# Reading the interface between a nanobody and a SAM domain protein

The starting design was a 115-residue nanobody set against a mostly helical patch of its target, a SAM domain-containing protein from Eumalacostraca.

Target sequence: MTMTLGVEAAQAPKTKGKLTRPKPCYLWSTADVQKWFKRHCSEYFQLYSHLLIHHDITGKALVRMTEGTLIRLGITHPEHLEAIWREILKLRLKADIQEMKEIEMSSRI

Starting nanobody: QLQLVESGGGLVQAGGSMRLSCAASPNIVFLEMGWHRQAPGKQRELVAKIYDTQTDYADSVKGRFTISRDNTKNTVYLQMNSLKVEDTAVYYCAALHILSNLERWGQGTQVTVSS

The two are predicted to dock like this:
């Protein structure tokens, strides 16, 4: 997935601050996870993408993966594991940062 | 998508045995699975659950019931031995995906133990 189209067609603006930003990763379906995997782990897509579908890995599951769960998933080659794990860590960091921003916004104004 | 297929159940005499089955698709690797039961007029209670190699049983069934899994069939089994009239209930298969917290419940299977 190159860009989640949080962009909507020209619609009347909503007064309640509807955001058109990309979908948060914890809301990703298995299809969204596939698009992310193809974009960020493209080298490994043909080898491993079927495992993510087979085990019903949604965005919620993806951000909670550990190296141990990746091995249980079937990704055991050390170099592949390290590369894929690194991309998951980046995704988790983005999710954590977004959560912190939401807490800060909800606590003021 | 997580799907459950329940089988087993029915009428059995006290002291008898019965096996319940619950198959999950597409697989059970990341699923905690088990059974809860609800007798008439009572709250639903955990009977047994299994994840990987770890099992947990309600005190009332320890030593009589055994939960097990067959990874090749993606199925868990509840073997119920030495059945008592008090085991009469609707038994519900439940599955929890431990990474996503997605939960699915079966429709329930009547188990009736007659004296």
């Amino acid at each position: 997935m190159t860009m989640t189209l949080g962009v909507e067609a020209a619609q009347a603006p909503k007064t309640k601050g509807k955001l058109t930003r990309p979908k948060p990763c914890y809301l990703w379906s298995t299809a969204d996870v596939q698009k992310w995997f193809k974009r960020h782990c493209s080298e490994y897509f043909q080898l491993y993408s079927h495992l993510l579908i087979h085990h019903d890995i949604t965005g919620k599951a993806l951000v909670r993966m550990t190296e141990g769960t990746l091995i249980r998933l079937g990704i055991t080659h050390p170099e592949h594991l390290e590369a894929i794990w690194r991309e998951i860590l980046k995704l988790r960091l983005k999710a954590d940062i977004q959560e912190m921003k939401e807490i800060e916004m909800s606590s003021r104004i | 998508q997580l799907q459950l297929v329940e089988s087993g159940g029915g009428l059995v005499q006290a002291g008898g045995s019965m096996r319940l089955s619950c198959a999950a698709s597409p697989n059970i690797v990341f699923l905690e699975m088990g059974w809860h039961r609800q007798a008439p007029g009572k709250q639903r209670e955990l009977v047994a659950k299994i994840y990987d190699t770890q099992t947990d049983y309600a005190d009332s069934v320890k030593g009589r019931f055994t939960i097990s899994r067959d990874n090749t069939k993606n199925t868990v089994y509840l073997q119920m031995n030495s059945l008592k009239v008090e085991d009469t209930a609707v038994y519900y298969c439940a599955a929890l995906h431990i990474l996503s917290n997605l939960e699915r419940w079966g429709q329930g299977t009547q188990v009736t133990v007659s004296s």

Nothing was measured in a lab: every structure and every effect here came from computational prediction. Numbering runs sequentially along each chain, without an antibody scheme, and residues belong to the nanobody unless marked as the target's.

CDR1 lay across target His54, His55, Thr69, Arg72 and Leu73. CDR2 also reached target Arg72, while CDR3 met target His55, Ala61 and Arg64. Each variant was built on the current lead, initially this design, and compared with it.

## The CDR2 and CDR3 loops

Tyr51Phe/His97Arg replaced a tyrosine hydrogen-bonded to target Arg72 and a histidine hydrogen-bonded to the backbone of target His55. With this pair, the binder was expected to bind far less tightly. No reliable pose emerged, and the substitutions' effects could not be separated.

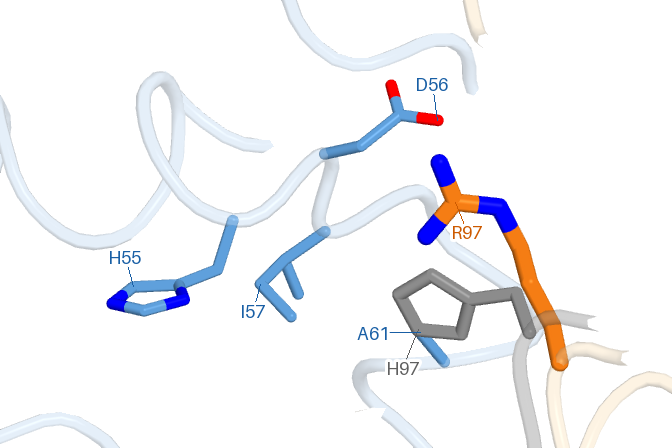
His97Arg overlaid on the earlier pose, with the old side chain gray, the new one orange, and target His55, Asp56, Ile57 and Ala61 blue. Throughout, dashed lines are the polar contacts of just the one model drawn; a bond that most other predictions lack is treated as absent in the text.

Ser100Lys changed a serine that grazed target Thr58, Lys60 and Ala61. It yielded a binder predicted to grip less firmly than the current lead. Its placement was uncertain, but a long, positive side chain may sit poorly near target Lys60.

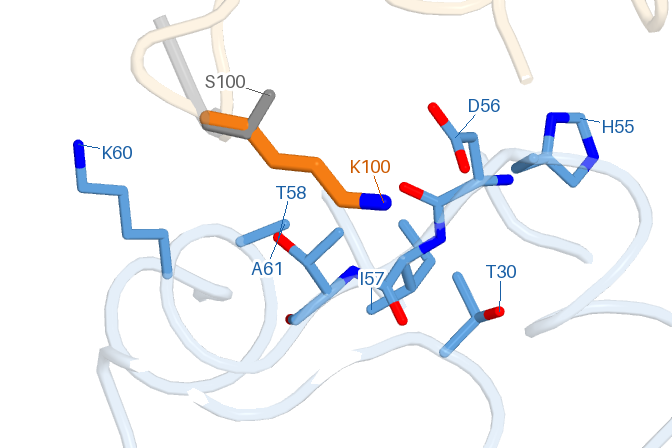
Ser100Lys overlaid on the earlier pose, near target Thr58, Lys60 and Ala61.

Thr53Ser/Asn101Asp altered a threonine with no lasting target contact and an asparagine hydrogen-bonded to target Arg64. The modelled binder ended up binding better and became the current lead. Ser53 stayed uninvolved, whereas Asp101 formed salt bridges with target Lys60 and Arg64. That charge pairing is the likelier explanation, although Asn101Asp was never tried alone.

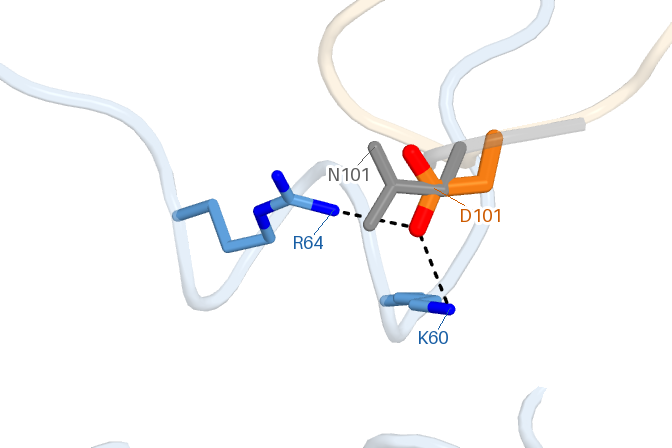
Asn101Asp with target Lys60 and Arg64.

Leu102Lys replaced a leucine that only brushed target Asp56. It raised predicted affinity and was carried forward. Lys102 made a salt bridge with that aspartate, which probably favored a positive partner over a hydrocarbon neighbor.

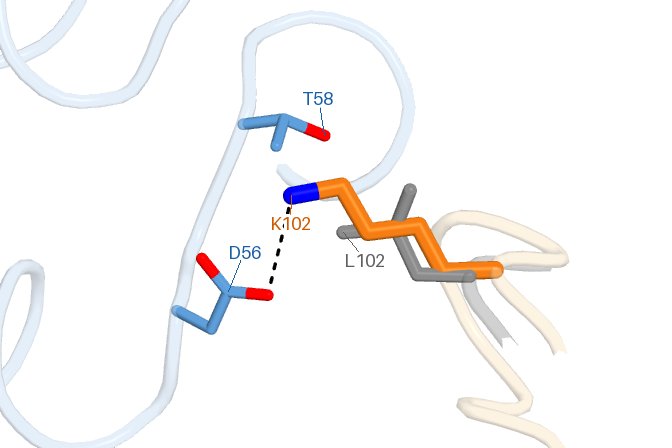
Leu102Lys with target Asp56 and Thr58.

His97Gly removed the side chain that bonded to the backbone of target His55. The binder was expected to bind much less tightly, and it could not be placed with confidence. Losing the hydrogen bond and loosening CDR3 may both have contributed.

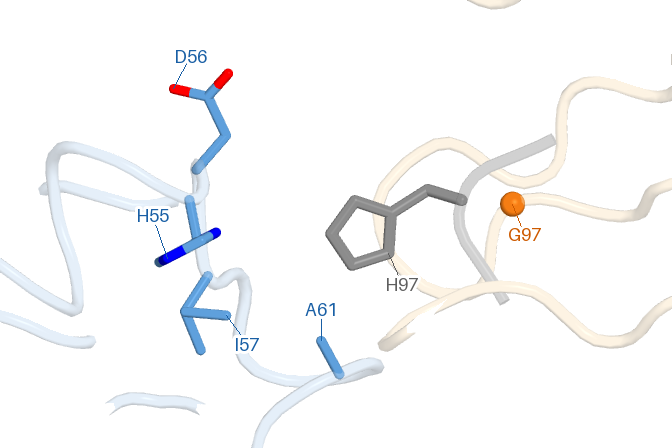
His97Gly with target His55, Asp56, Ile57 and Ala61.

## Position 100 in CDR3

Ser100Gly trimmed the serine, which now lightly touched target Thr58, Lys60, Ala61 and Arg64. This yielded a far weaker computed grip than the current lead's, with no dependable pose. Such faint contacts hardly explain the drop, though glycine may have made the loop too flexible.

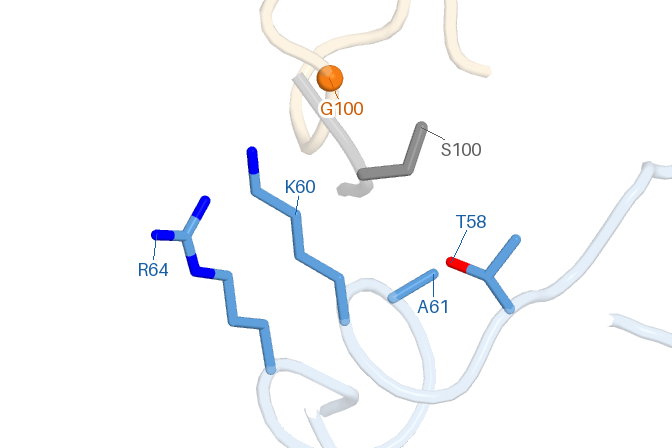
Ser100Gly with target Thr58, Lys60, Ala61 and Arg64.

Ser100Tyr put an aromatic ring in the same lightly engaged spot. The binder ended up binding far worse in the prediction. Tyr100 hydrogen-bonded to target Thr58 and the backbone of target Asp56 and Thr58, and rested against target Lys60 and Ala61. Elsewhere, Tyr51 gained packing against target Arg72, but Pro26 and Asn27 lost their hold on target His54. Accommodating the ring may have shifted the nanobody at CDR1's expense.

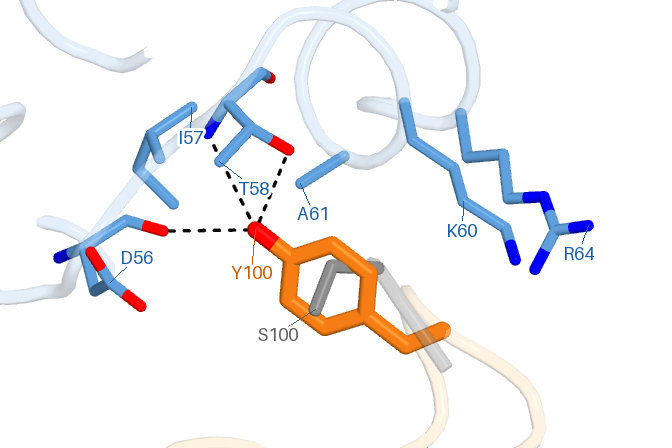
Ser100Tyr with target Asp56, Thr58, Lys60 and Ala61.

Ser100Thr added a methyl group to that serine. It left predicted affinity about unchanged and was not kept. Thr100 skimmed the same residues plus target Asp56, while Asn27 lost its packing against target His55. A small, neutral side chain with a hydroxyl seemed to fit here.

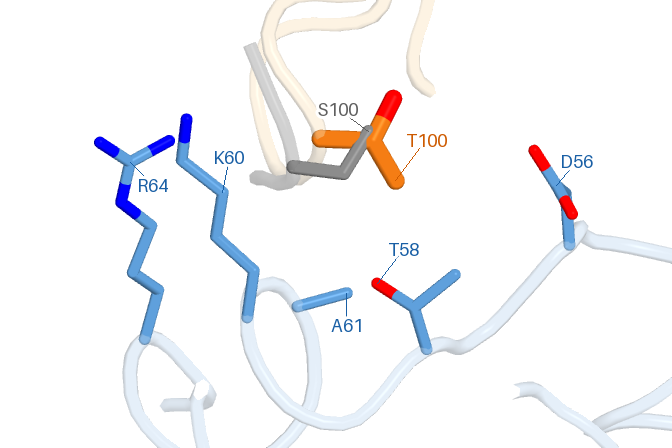
Ser100Thr with target Asp56, Thr58, Lys60, Ala61 and Arg64.

## Around target Arg72 and Ala61

Asp52Gly removed an aspartate that made only glancing contact with target Arg72 in the current lead. With glycine, the binder was expected to bind less tightly. Gly52 had no consistent target contact, suggesting that even a loosely held negative charge near the arginine was useful.

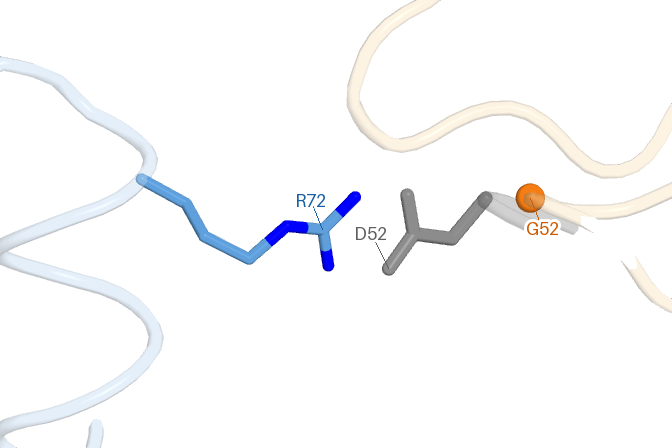
Asp52Gly with target Arg72.

Leu99His/Ser100Met changed the serine together with Leu99, which lay against target Ala61 and made a backbone hydrogen bond to target Arg64. The pair yielded a binder predicted to grip far less firmly, and its pose was unresolved. A polar ring at 99, extra bulk at 100, or both could have been responsible.

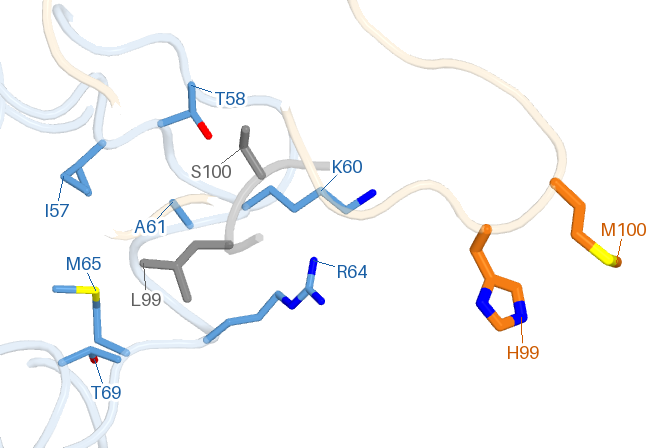
Leu99His/Ser100Met overlaid on the earlier pose, near target Lys60, Ala61, Arg64 and Met65.

Ser100Asp placed a negative charge where serine had skirted target Thr58, Lys60, Ala61 and Arg64. The modelled binder ended up binding worse. Asp100 hydrogen-bonded to target Thr58 and pressed against target Lys60 and Ala61, but it also approached target Asp56. Repulsion between the aspartates plausibly outweighed the new contacts.

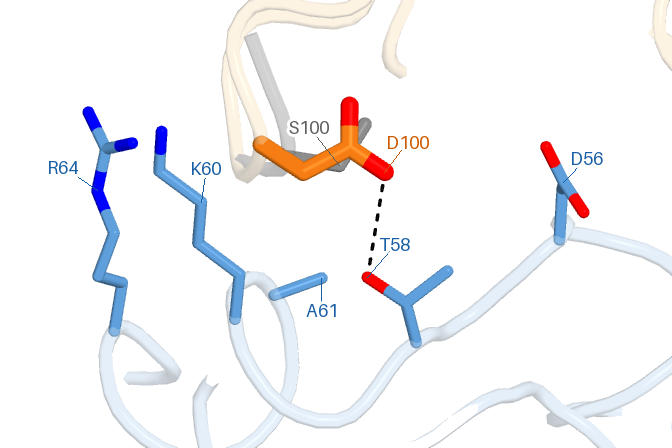
Ser100Asp with target Asp56, Thr58, Lys60 and Ala61.

## CDR1 and neighboring CDR2

Leu31Tyr exchanged a CDR1 leucine that had no persistent contact with the target. It raised computed affinity and joined the current lead. Tyr31 only just reached target Asp56, so its contacts do not explain the gain.

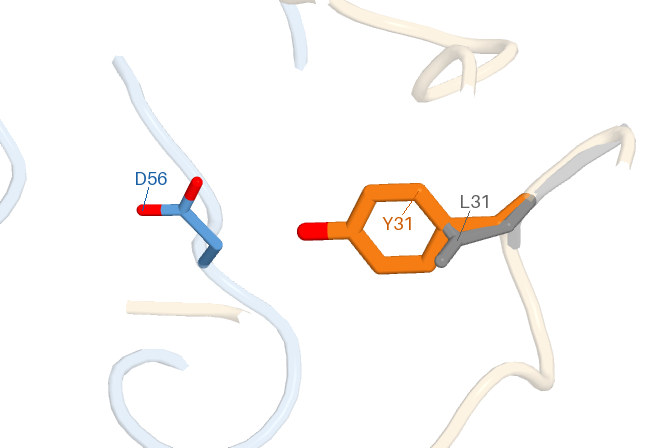
Leu31Tyr with target Asp56.

Tyr51Glu replaced the tyrosine hydrogen-bonded to target Arg72. The binder was expected to bind about as tightly, and the current lead stayed in place. Despite its complementary charge, Glu51 found no steady partner on the target, so the original hydrogen bond appeared dispensable.

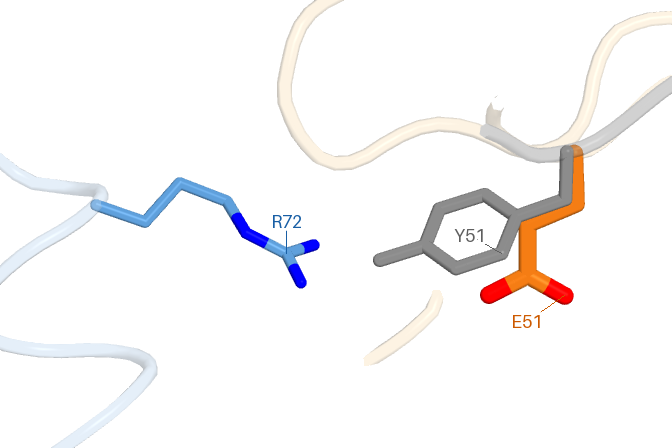
Tyr51Glu with target Arg72.

Val29Arg/Phe30Tyr altered residues that both nestled against target His55 and Arg72, with Phe30 also covering target Thr69 and Leu73. It yielded a far weaker predicted grip and no trustworthy pose. Arg29 may have been repelled by target Arg72, or the added hydroxyl may have fitted poorly in a closely packed site.

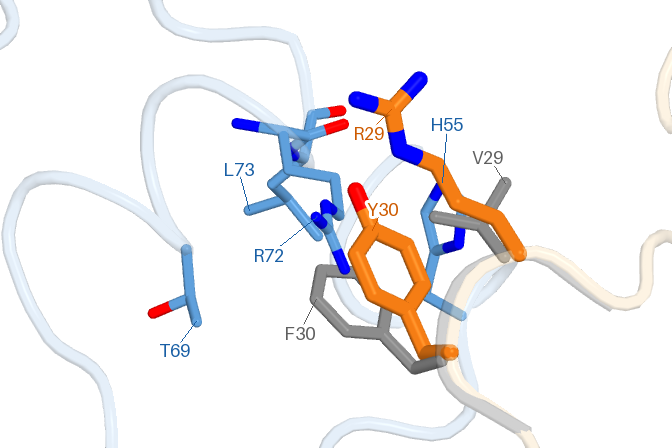
Val29Arg/Phe30Tyr overlaid on the earlier pose, near target His55, Thr69, Arg72 and Leu73.

## Along CDR3 and back to CDR1

Ser100Leu/Arg104Tyr swapped the lightly touching serine and an arginine without a regular target partner. The binder ended up binding far worse in the model. Leu100 leaned on target Lys60 and Ala61, with a backbone hydrogen bond to the lysine, while Tyr104 remained unengaged. The salt bridges from Asp101 to target Lys60 and from Lys102 to target Asp56 disappeared. Bulk at 100 may have displaced these neighbors, though Arg104Tyr cannot be ruled out.

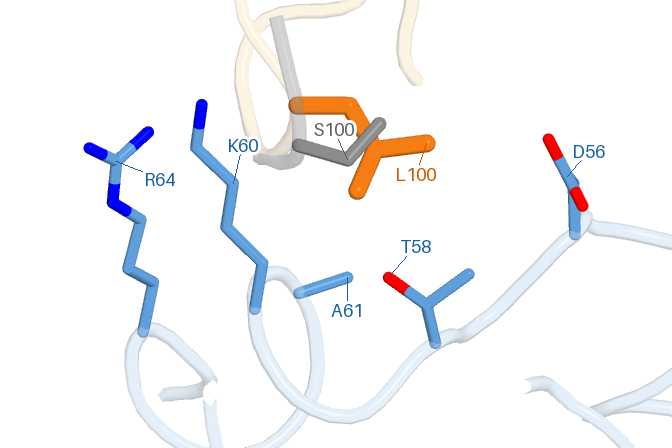
Ser100Leu with target Asp56, Thr58, Lys60, Ala61 and Arg64.

Leu99Trp enlarged the leucine that sat against target Ala61 and Arg64 and bonded to the latter through its backbone. It sharply lowered predicted affinity. No convincing pose was found, perhaps because tryptophan was too large to lie so close to the helix.

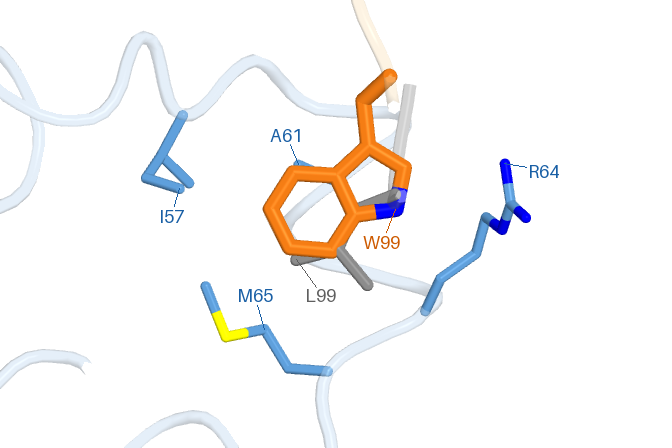
Leu99Trp with target Ile57, Ala61, Arg64 and Met65.

Asn27Leu/Phe30Trp replaced an asparagine hydrogen-bonded to target His54 and His55, and the phenylalanine seated among target His55, Thr69, Arg72 and Leu73. With both changes, the binder was expected to bind far less tightly, and its position was uncertain. Leucine cannot make side-chain hydrogen bonds and tryptophan needs more room, so either could have been at fault.

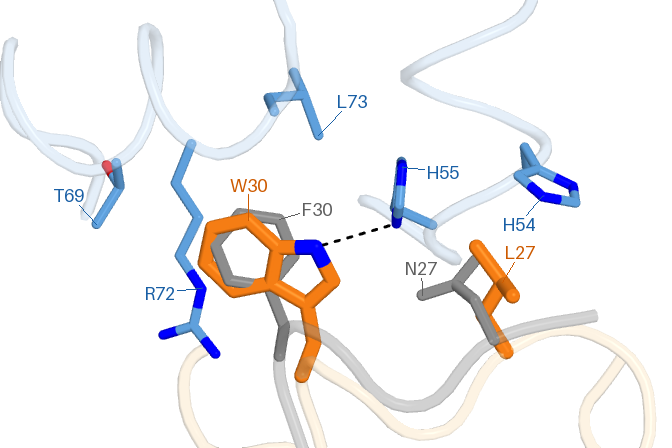
Asn27Leu/Phe30Trp with target His54, His55, Thr69, Arg72 and Leu73.

## The whole interface

The best design overall carried Leu31Tyr/Thr53Ser/Asn101Asp/Leu102Lys and was predicted to bind far better than the start, with a confidently modelled interface.

Final nanobody: QLQLVESGGGLVQAGGSMRLSCAASPNIVFYEMGWHRQAPGKQRELVAKIYDSQTDYADSVKGRFTISRDNTKNTVYLQMNSLKVEDTAVYYCAALHILSDKERWGQGTQVTVSS

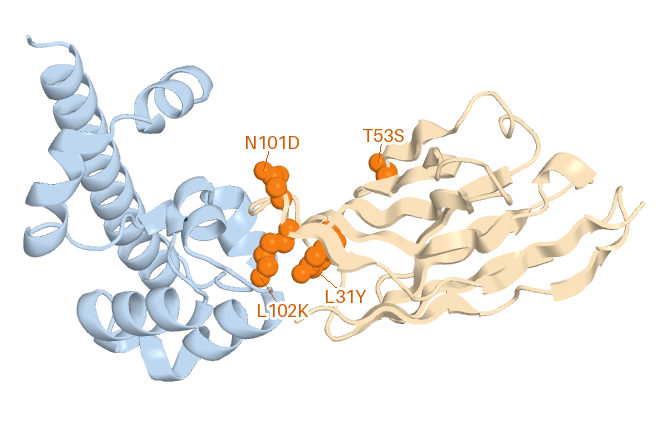
The final complex, with the target pale blue, the binder pale orange and the side chains that differ from the start as orange spheres.

The predictions favor matching this target's charges: aspartate at 101 for target Lys60 and Arg64, lysine at 102 for target Asp56, and aspartate at 52 near target Arg72. They favor keeping His97 for its bond to the target backbone and Leu99 for compact hydrophobic packing. In CDR1, polar Asn27 and hydrophobic Val29 and Phe30 look worth preserving, although they were changed only in pairs. Tyrosine is preferred at 31 for unclear reasons, while position 51 accepts tyrosine or glutamate.

Position 100 is best left as serine or threonine, without added bulk or charge. The predictions also argue against tryptophan at 99, glycine at 52, 97 or 100, and local contacts gained at the cost of those already holding the loops to the target.